A surface crowded with carboxylates poses a particular chemical problem: its charges are well solvated, and a binder that covers them must replace the water it removes. The site on this bacterial HicB family antitoxin, from a type II toxin-antitoxin system, combined an acidic helical face with exposed leucines and a neighboring patch of strand and loop. The binder was an antibody Fv. All structures were computed, and every gain or loss in binding reflects a model's assessment of the interface, not a measurement.

Target sequence: MKREFMVYIQWDAESKMFIGTVPALPAAHSYAPTIELLRENIKEAIELVLEDHGESYEDMPTFISLESISIAG

Starting design: VH: EVQLQQSGAELVRAGSSVKMSCKASGYSFTRSRMNWVKQRPGQGLEWIGYIRPSLGEAKYNEKFKGKTTLTVDKSSSTAYMQLRSLTSEDSAVYFCARIPIGTGPMALDYWGQGTTLTVSS VL: DISMTQGTSSLSARLGDRVTISCRASQDVYGALNWYQQKPDGTVSLLIYYASNLHSGVPSRFSGSGSGTDYSLTISTLEQEDIATYFCQQIQGYPWTFGGGTKLEIK

Folding the sequences together gives this model.
């Protein structure tokens, strides 16, 4: 079972919330008004998903990179 | 339906210890933090701490760290709070209240009915 | 510790009135603030989480607002069942702390 998970964090200016998603565990997501609170929430969300699904995540794809790709505008 | 059923009122002598309980039903006990909150008569609320039932790990308000011990029994879905070296300042209503883990907010979304503790000298 | 002040400890209003209860933090809490209702029989329930989000099942006449250090709970049209004490709570920093409460009465 993996011990590290990449978390994608976005700020939504309209709701004034940080939104966290976990690409390797799509069911793990949360929101909070601060990054510190979001990290706490997301850690617990990840733990729940792993408890629910156990060994189904043993062969997950390996993270390589997150990249910006430009499109002509 | 989520329910938190707390143990009955206690009358205890100063200097002794007491252990009160909070039995959870209607949700997965290990999928929450169980919090404890103190309310003295006619006064506000004080957060004591929480315990995560799945891990057995507790976090305490420093003010209560030497006074309290939080434990759980996963098989009975029951959280416990022990108060030691009781004084009259420990006379209060004590609530258990949960915070759901995961997609829910960091908020005490369900509360028990409270346990009244009276400490006599 | 972050201290929470509810400047009004008791408030009387008439049925149908718009009522606002205030809560001030000793430092910014960035919307990490919850509101709770304690009925006269002692039962406590969550009303608002993260400053402005209505908890499931809470009537729409309740709303929350504010930012930084200053937050408010508003009841747009006061009803008999709203007789209670209202507490704010910050969750920005440990230990979590509550305001002193505002007791709401209907005159």
């Amino acid at each position: 079972m993996k011990r590290e998970f990449m978390v994608y964090i976005q700020w939504d200016a309209e709701s004034k919330m940080f939104i966290g998603t976990v690409p390797a565990l799509p069911a793990a997501h949360s929101y909070a008004p601060t990054i510190e609170l979001l990290r706490e929430n997301i850690k617990e969300a990840i733990e729940l998903v792993l408890e629910d699904h156990g060994e189904s995540y043993e062969d997950m794809p390996t993270f390589i990179s997150l990249e910006s790709i430009s499109i002509a505008g | 339906e989520v329910q938190l059923q707390q143990s009955g009122a206690e009358l205890v002598r100063a200097g002794s210890s007491v252990k009160m309980s909070c039995k959870a039903s209607g949700y997965s006990f290990t999928r929450s933090r169980m919090n404890w909150v103190k309310q003295r008569p006619g006064q506000g609320l004080e957060w004591i701490g929480y315990i995560r039932p799945s891990l057995g790990e507790a976090k305490y308000n420093e003010k209560f760290k030497g006074k309290t011990t939080l434990t759980v029994d996963k098989s009975s879905s029951t959280a416990y709070m022990q108060l030691r070296s009781l004084t009259s300042e420990d006379s209060a209503v004590y609530f258990c209240a949960r915070i759901p883990i995961g997609t829910g907010p960091m908020a005490l979304d369900y509360w028990g009915q409270g346990t009244t503790l009276t400490v006599s000298s | 510790d972050i201290s929470m002040t509810q400047g009004t400890s008791s408030l009387s209003a008439r049925l149908g009135d718009r009522v606002t209860i205030s809560c001030r933090a000793s430092q910014d809490v960035y919307g990490a603030l919850n509101w709770y209702q304690q009925k006269p029989d002692g039962t406590v329930s969550l009303l608002i989480y993260y400053a402005s989000n209505l908890h499931s099942g809470v009537p729409s006449r309740f709303s929350g607002s504010g930012s930084g250090t200053d937050y408010s709970l508003t009841i747009s049209t006061l009803e008999q069942e709203d007789i209670a004490t209202y507490f704010c709570q910050q969750i920005q920093g440990y230990p979590w702390t509550f305001g002193g409460g505002t007791k709401l009465e209907i005159k």

The prefixes H: and L: mark the binder's heavy and light chains, each numbered sequentially, and target residues carry no prefix.

In the starting model, H:Arg31 formed a salt bridge with Asp52, H:Arg33 with Glu40 and Glu44, and H:Arg52 with Glu47. H:Ile101 lay against Glu44 and Leu48, and H:Met106 against Leu37 and Glu40. L:Tyr50 covered Met17, Tyr31, Ala32 and Pro33 and hydrogen-bonded to Asn41. L:Tyr30 rested on Thr34, and L:Tyr94 hydrogen-bonded to Glu40. This design served as the initial running best.

The first trial put glutamine in place of H:Arg31, in CDR-H1. With the running best as the baseline, predicted affinity stayed level. Glutamine kept the packing against Leu48 but gave up the salt bridge to Asp52. That ion pair apparently contributed little, as is common when water can readily solvate both partners. The arginine was retained.

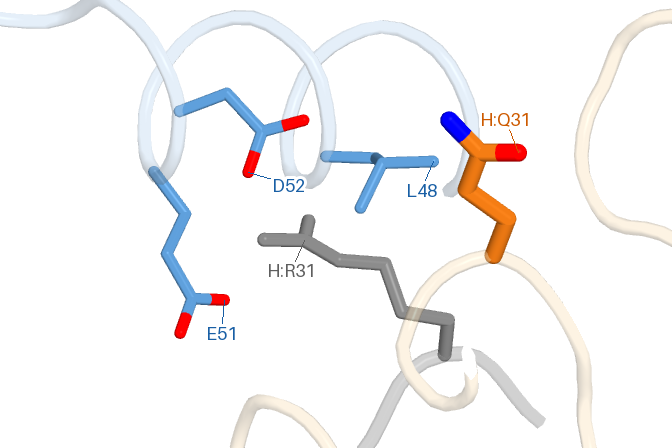
Glutamine in place of H:Arg31 near Leu48, Glu51 and Asp52, with the old side chain gray, the new one orange and target residues blue. Each close-up shows one of several predicted models, with close polar atoms joined by dashes; the text goes by what most predictions agree on, which may be fewer bonds.

With leucine in place of H:Thr103, in CDR-H3, the variant seemed in the model to bind about as strongly as the running best. Threonine had only grazed His29 and Tyr31. The leucine could not be placed reliably, so there was no evidence that its larger hydrophobic surface found a partner. The change was set aside.

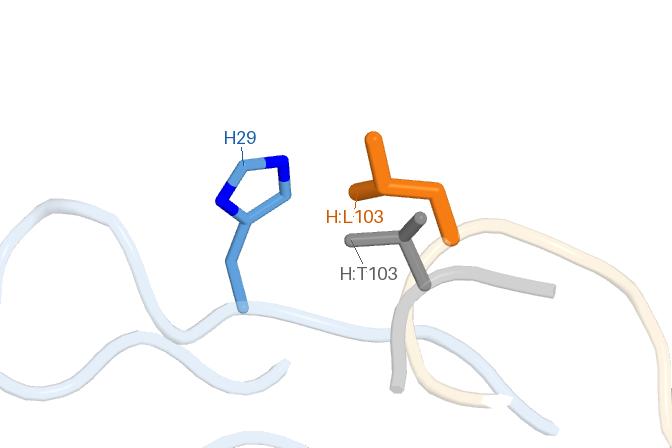
Leucine in place of H:Thr103, shown with His29.

Phenylalanine in place of L:Gln92, in CDR-L3, was predicted to perform on par with the running best. At this stage the glutamine made only marginal contact with Thr34, so there was probably little to lose. The position of the new ring was uncertain, and glutamine stayed.

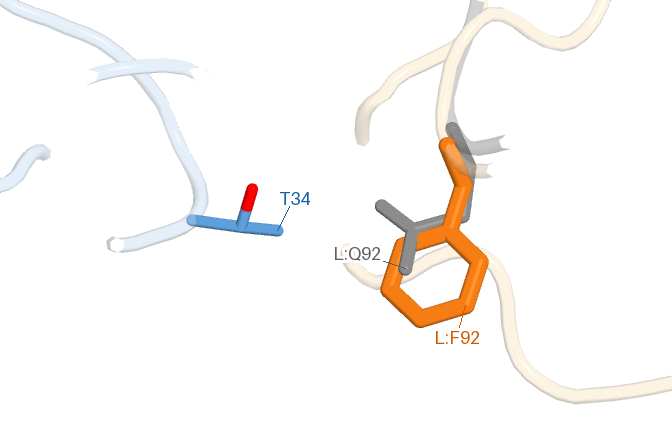
Phenylalanine in place of L:Gln92, shown with Thr34.

With glycine in place of L:Tyr30, in CDR-L1, the binder appeared to hold the target more tightly in the prediction. The tyrosine had packed against Thr34, whereas glycine merely brushed Pro33 and Thr34. Meanwhile L:Gln92 gained both packing and a hydrogen bond with Thr34. The ring may have been obstructing a better polar partner for this target loop, which shows why a residue that makes contact can still be worth removing. This variant became the running best.

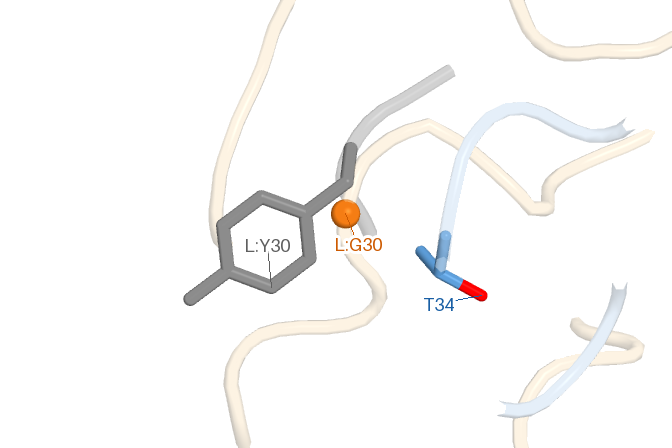
Glycine in place of L:Tyr30, shown with Thr34.

Aspartate in place of L:Gln92 was likely a setback for computed binding. In the new running best, the glutamine lay against Thr34 and hydrogen-bonded to both Thr34 and Glu36. Aspartate kept only a glancing contact with Thr34. It is shorter, lacks the amide hydrogen-bond donor and brings negative charge toward Glu36, any of which could explain the loss. It was not kept.

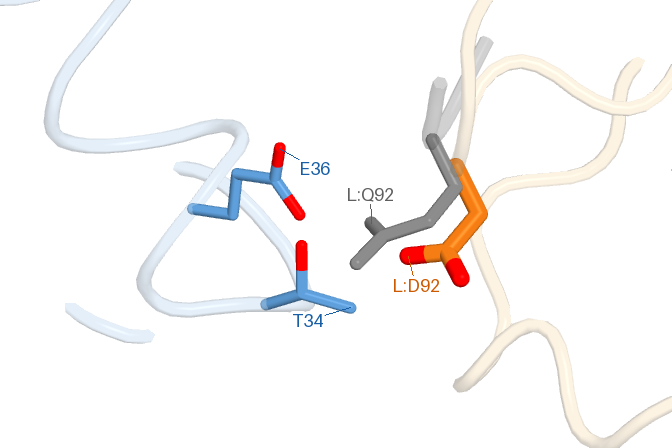
Aspartate in place of L:Gln92, shown with Thr34 and Glu36.

When glutamate was introduced in place of H:Pro100, in CDR-H3, predicted binding improved. Neither residue made a stable contact with the target, so the contacts did not explain the gain. Removing proline's backbone constraint may have let the loop settle differently, but that remained conjecture. The glutamate joined L:Gly30 in the running best.

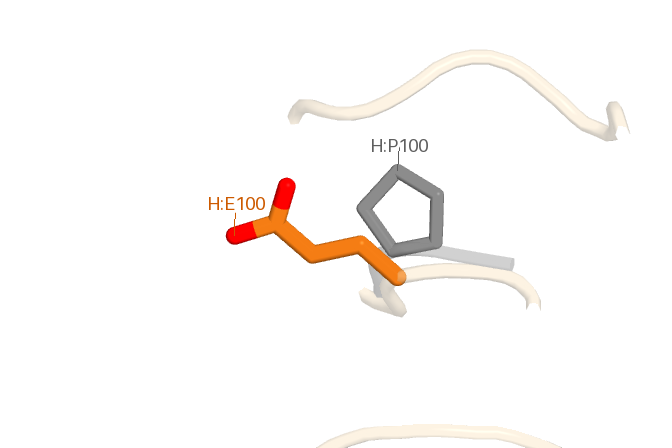
Glutamate in place of H:Pro100, with no target residue near enough to draw.

Relative to that baseline, tryptophan in place of L:Tyr94, in CDR-L3, lowered predicted affinity. Tyrosine had both packed against Glu40 and hydrogen-bonded to it, while tryptophan made no lasting contact with the target. An indole can donate a hydrogen bond, but from a different position than a phenolic hydroxyl, and its geometry presumably did not suit. Tyrosine remained.

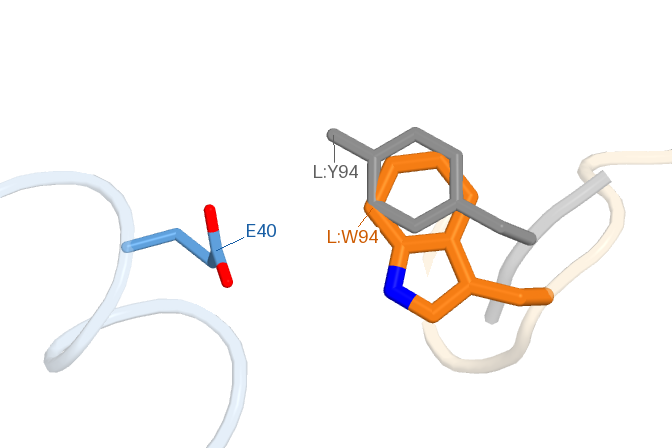
Tryptophan in place of L:Tyr94, shown with Glu40.

The variant with tyrosine in place of H:Arg52, in CDR-H2, seemed in the model to bind far less strongly than the running best. Arginine had lain against Glu44 and formed a salt bridge with Glu47. Tyrosine kept the packing and hydrogen-bonded to Glu44, but the salt bridge vanished, as did a hydrogen bond from the backbone of H:Gly102 to Ser30. A neutral donor was apparently a poor substitute for a cation among these clustered glutamates, and the change was rejected.

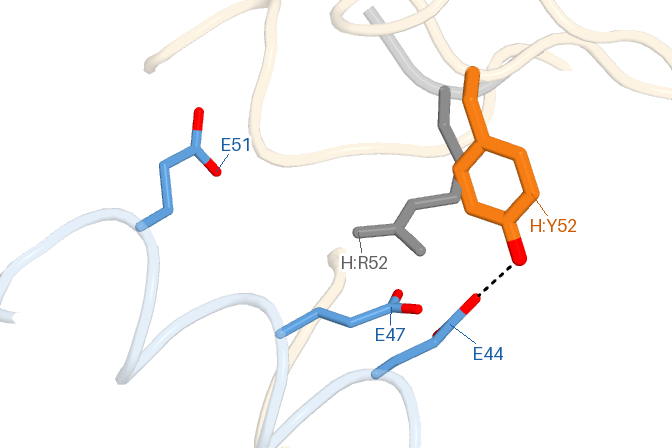
Tyrosine in place of H:Arg52, shown with Glu44, Glu47 and Glu51.

Against the target, the variant with alanine in place of L:His55, in CDR-L2, had a predicted performance matching the running best. Neither side chain engaged the target consistently, which fitted a position outside the working interface. Histidine was left in place.

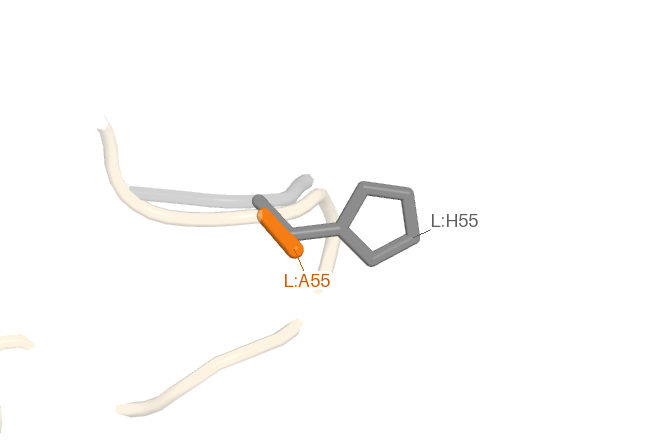
Alanine in place of L:His55, with no target residue near enough to draw.

With arginine in place of L:Tyr94, the modelled binder appeared to hold the target less tightly. A salt bridge to Glu40 replaced the tyrosine's hydrogen bond and packing, and L:Ile91 lost its contact with Leu37. Complementary charge was therefore not enough. The ring may have supplied a shape that the flexible arginine could not, and the running best kept it.

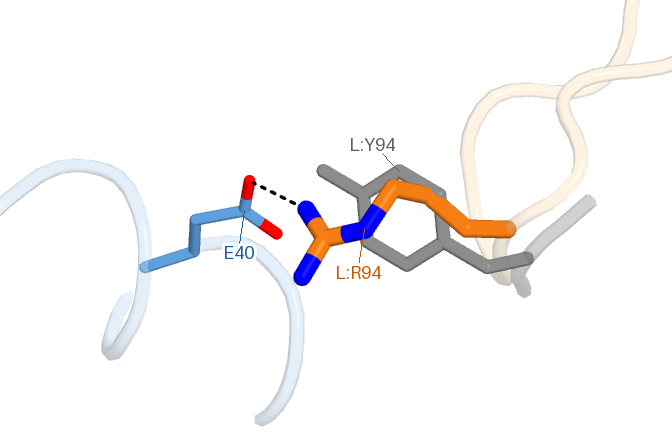
Arginine in place of L:Tyr94, shown with Glu40.

Glycine in place of H:Thr30, in CDR-H1, was likely a wash for predicted binding. Threonine had skimmed Leu48 and Glu51, and glycine skimmed only Leu48. The hydrogen bond from H:Gly102 to Ser30 and the packing of H:Thr103 on His29 also disappeared, suggesting that both were dispensable. The change was not carried forward.

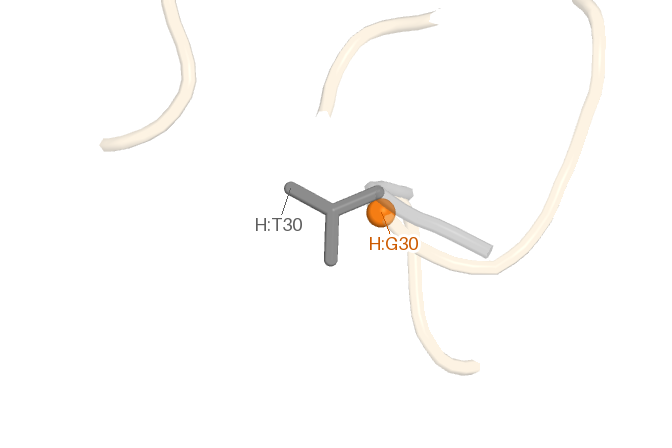
Glycine in place of H:Thr30, with no target residue near enough to draw.

When lysine was introduced in place of H:Pro105, in CDR-H3, computed binding strengthened. Proline had no persistent target contact, and lysine only just reached Tyr31, but the contacts around them shifted. The backbone of H:Gly104 gained a hydrogen bond to Asn41, while H:Gly102 lost its bond to Ser30, H:Thr103 its packing on His29 and H:Met106 its packing on Glu40. The benefit plausibly came from a reseated loop, although added positive charge near an acidic target may also have helped. This variant became the running best.

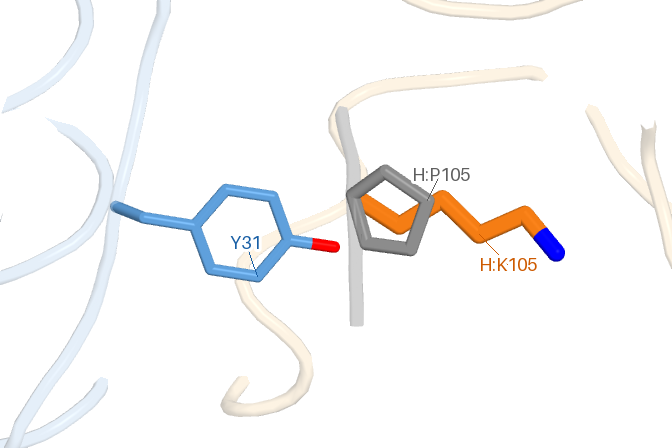
Lysine in place of H:Pro105, shown with Tyr31.

Compared with this new baseline, isoleucine in place of L:Tyr94 reduced predicted affinity. The branched, nonpolar side chain kept neither the hydrogen bond nor the packing with Glu40, and H:Arg52 lost a salt bridge that it had been making with Glu44. Taken with tryptophan and arginine, this suggested that the position needed a ring and a well-placed hydroxyl together. Tyrosine again stayed.

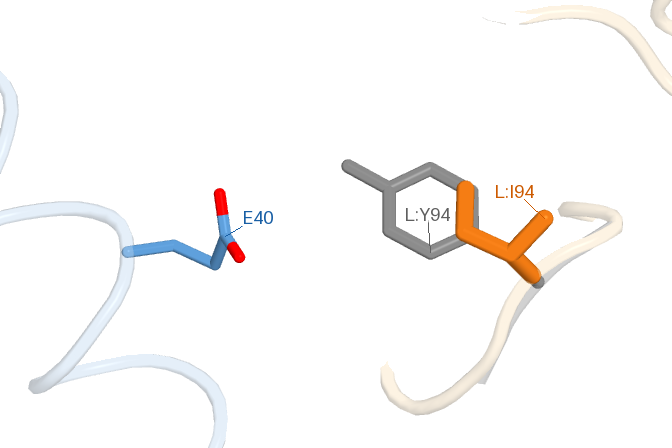
Isoleucine in place of L:Tyr94, shown with Glu40.

The variant with leucine in place of L:Gln92 seemed, by prediction, to bind less strongly than the running best. Leucine preserved the packing on Thr34 but could not hydrogen-bond to Thr34 or Glu36, and renewed contact between H:Met106 and Glu40 did not compensate. Phenylalanine had been tolerated here earlier, probably because the glutamine had yet to form those bonds. The value of a side chain can thus depend on its neighbors, and glutamine was retained.

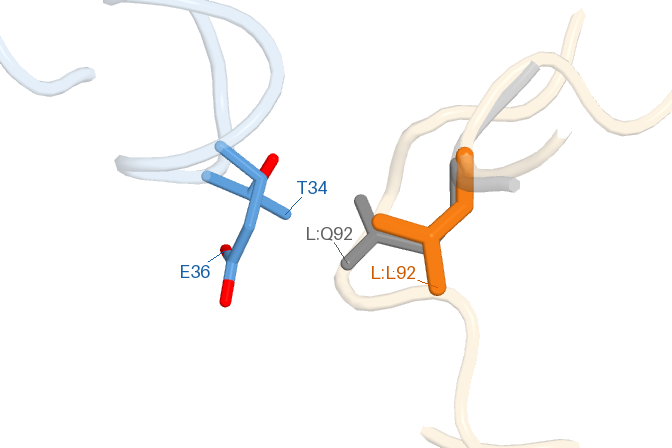
Leucine in place of L:Gln92, shown with Thr34 and Glu36.

Alanine in place of H:Gly104, in CDR-H3, was predicted to perform worse than the running best. The backbone hydrogen bond to Asn41 survived, alanine added packing against Ser30 and Tyr31, and H:Met106 regained Glu40. However, H:Arg52 lost its salt bridge with Glu44. The methyl group may have displaced the loop enough to disturb pairing elsewhere, outweighing the extra contact. Glycine was kept.

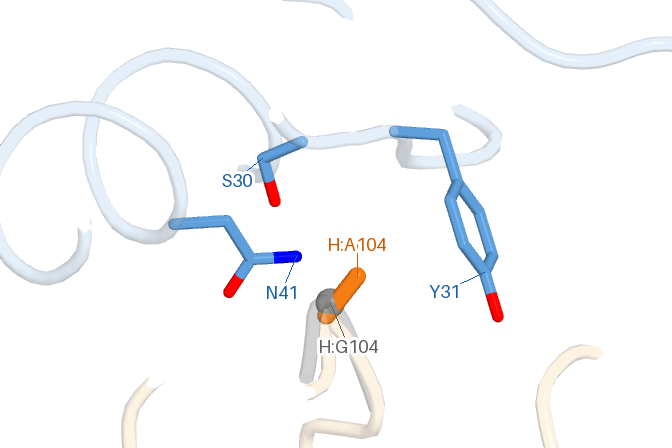
Alanine in place of H:Gly104, shown with Ser30, Tyr31 and Asn41.

The best design overall carried glycine in place of L:Tyr30, glutamate in place of H:Pro100 and lysine in place of H:Pro105. Its predicted binding was far better than that of the start, and its interface was modelled with moderate confidence.

Final design: VH: EVQLQQSGAELVRAGSSVKMSCKASGYSFTRSRMNWVKQRPGQGLEWIGYIRPSLGEAKYNEKFKGKTTLTVDKSSSTAYMQLRSLTSEDSAVYFCARIEIGTGKMALDYWGQGTTLTVSS VL: DISMTQGTSSLSARLGDRVTISCRASQDVGGALNWYQQKPDGTVSLLIYYASNLHSGVPSRFSGSGSGTDYSLTISTLEQEDIATYFCQQIQGYPWTFGGGTKLEIK

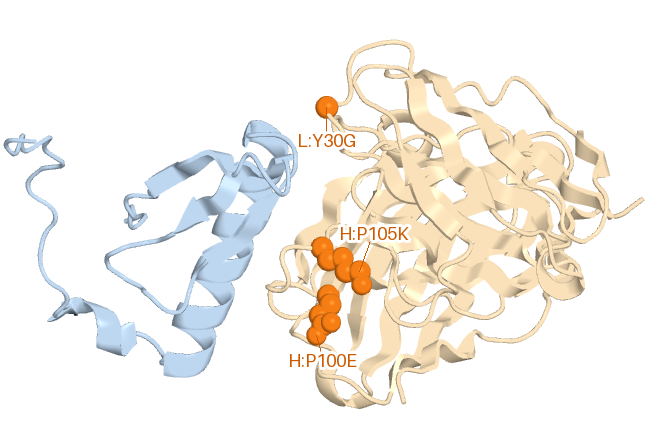
The whole final complex, with the target pale blue, the binder pale orange and the side chains that differ from the start as orange spheres.

For this target, the predictions favored cations facing the helical glutamates, most clearly H:Arg52 at Glu44 and Glu47. H:Arg33 paired with Glu40 and Glu44, while the charge of H:Arg31 appeared optional. Hydrophobic cover came from H:Ile101 on Leu48, H:Met106 and L:Ile91 on Leu37, and L:Tyr50 across Met17, Tyr31, Pro33 and Leu37 with a hydrogen bond to Asn41. Like H:Arg33, these residues were never varied, so their roles rested on the modelled contacts alone.

The predictions also favored L:Tyr94 against Glu40 and the neutral amide of L:Gln92 at Thr34 and Glu36, with L:Gly30 apparently leaving it room. In CDR-H3 they preferred H:Glu100 and H:Lys105 to the prolines, and H:Gly104 for the backbone approach to Asn41. They argued against removing the charge of H:Arg52, replacing L:Tyr94, substituting an acidic or nonpolar side chain for L:Gln92 once its hydrogen bonds had formed, and adding bulk at L:Gly30 or H:Gly104.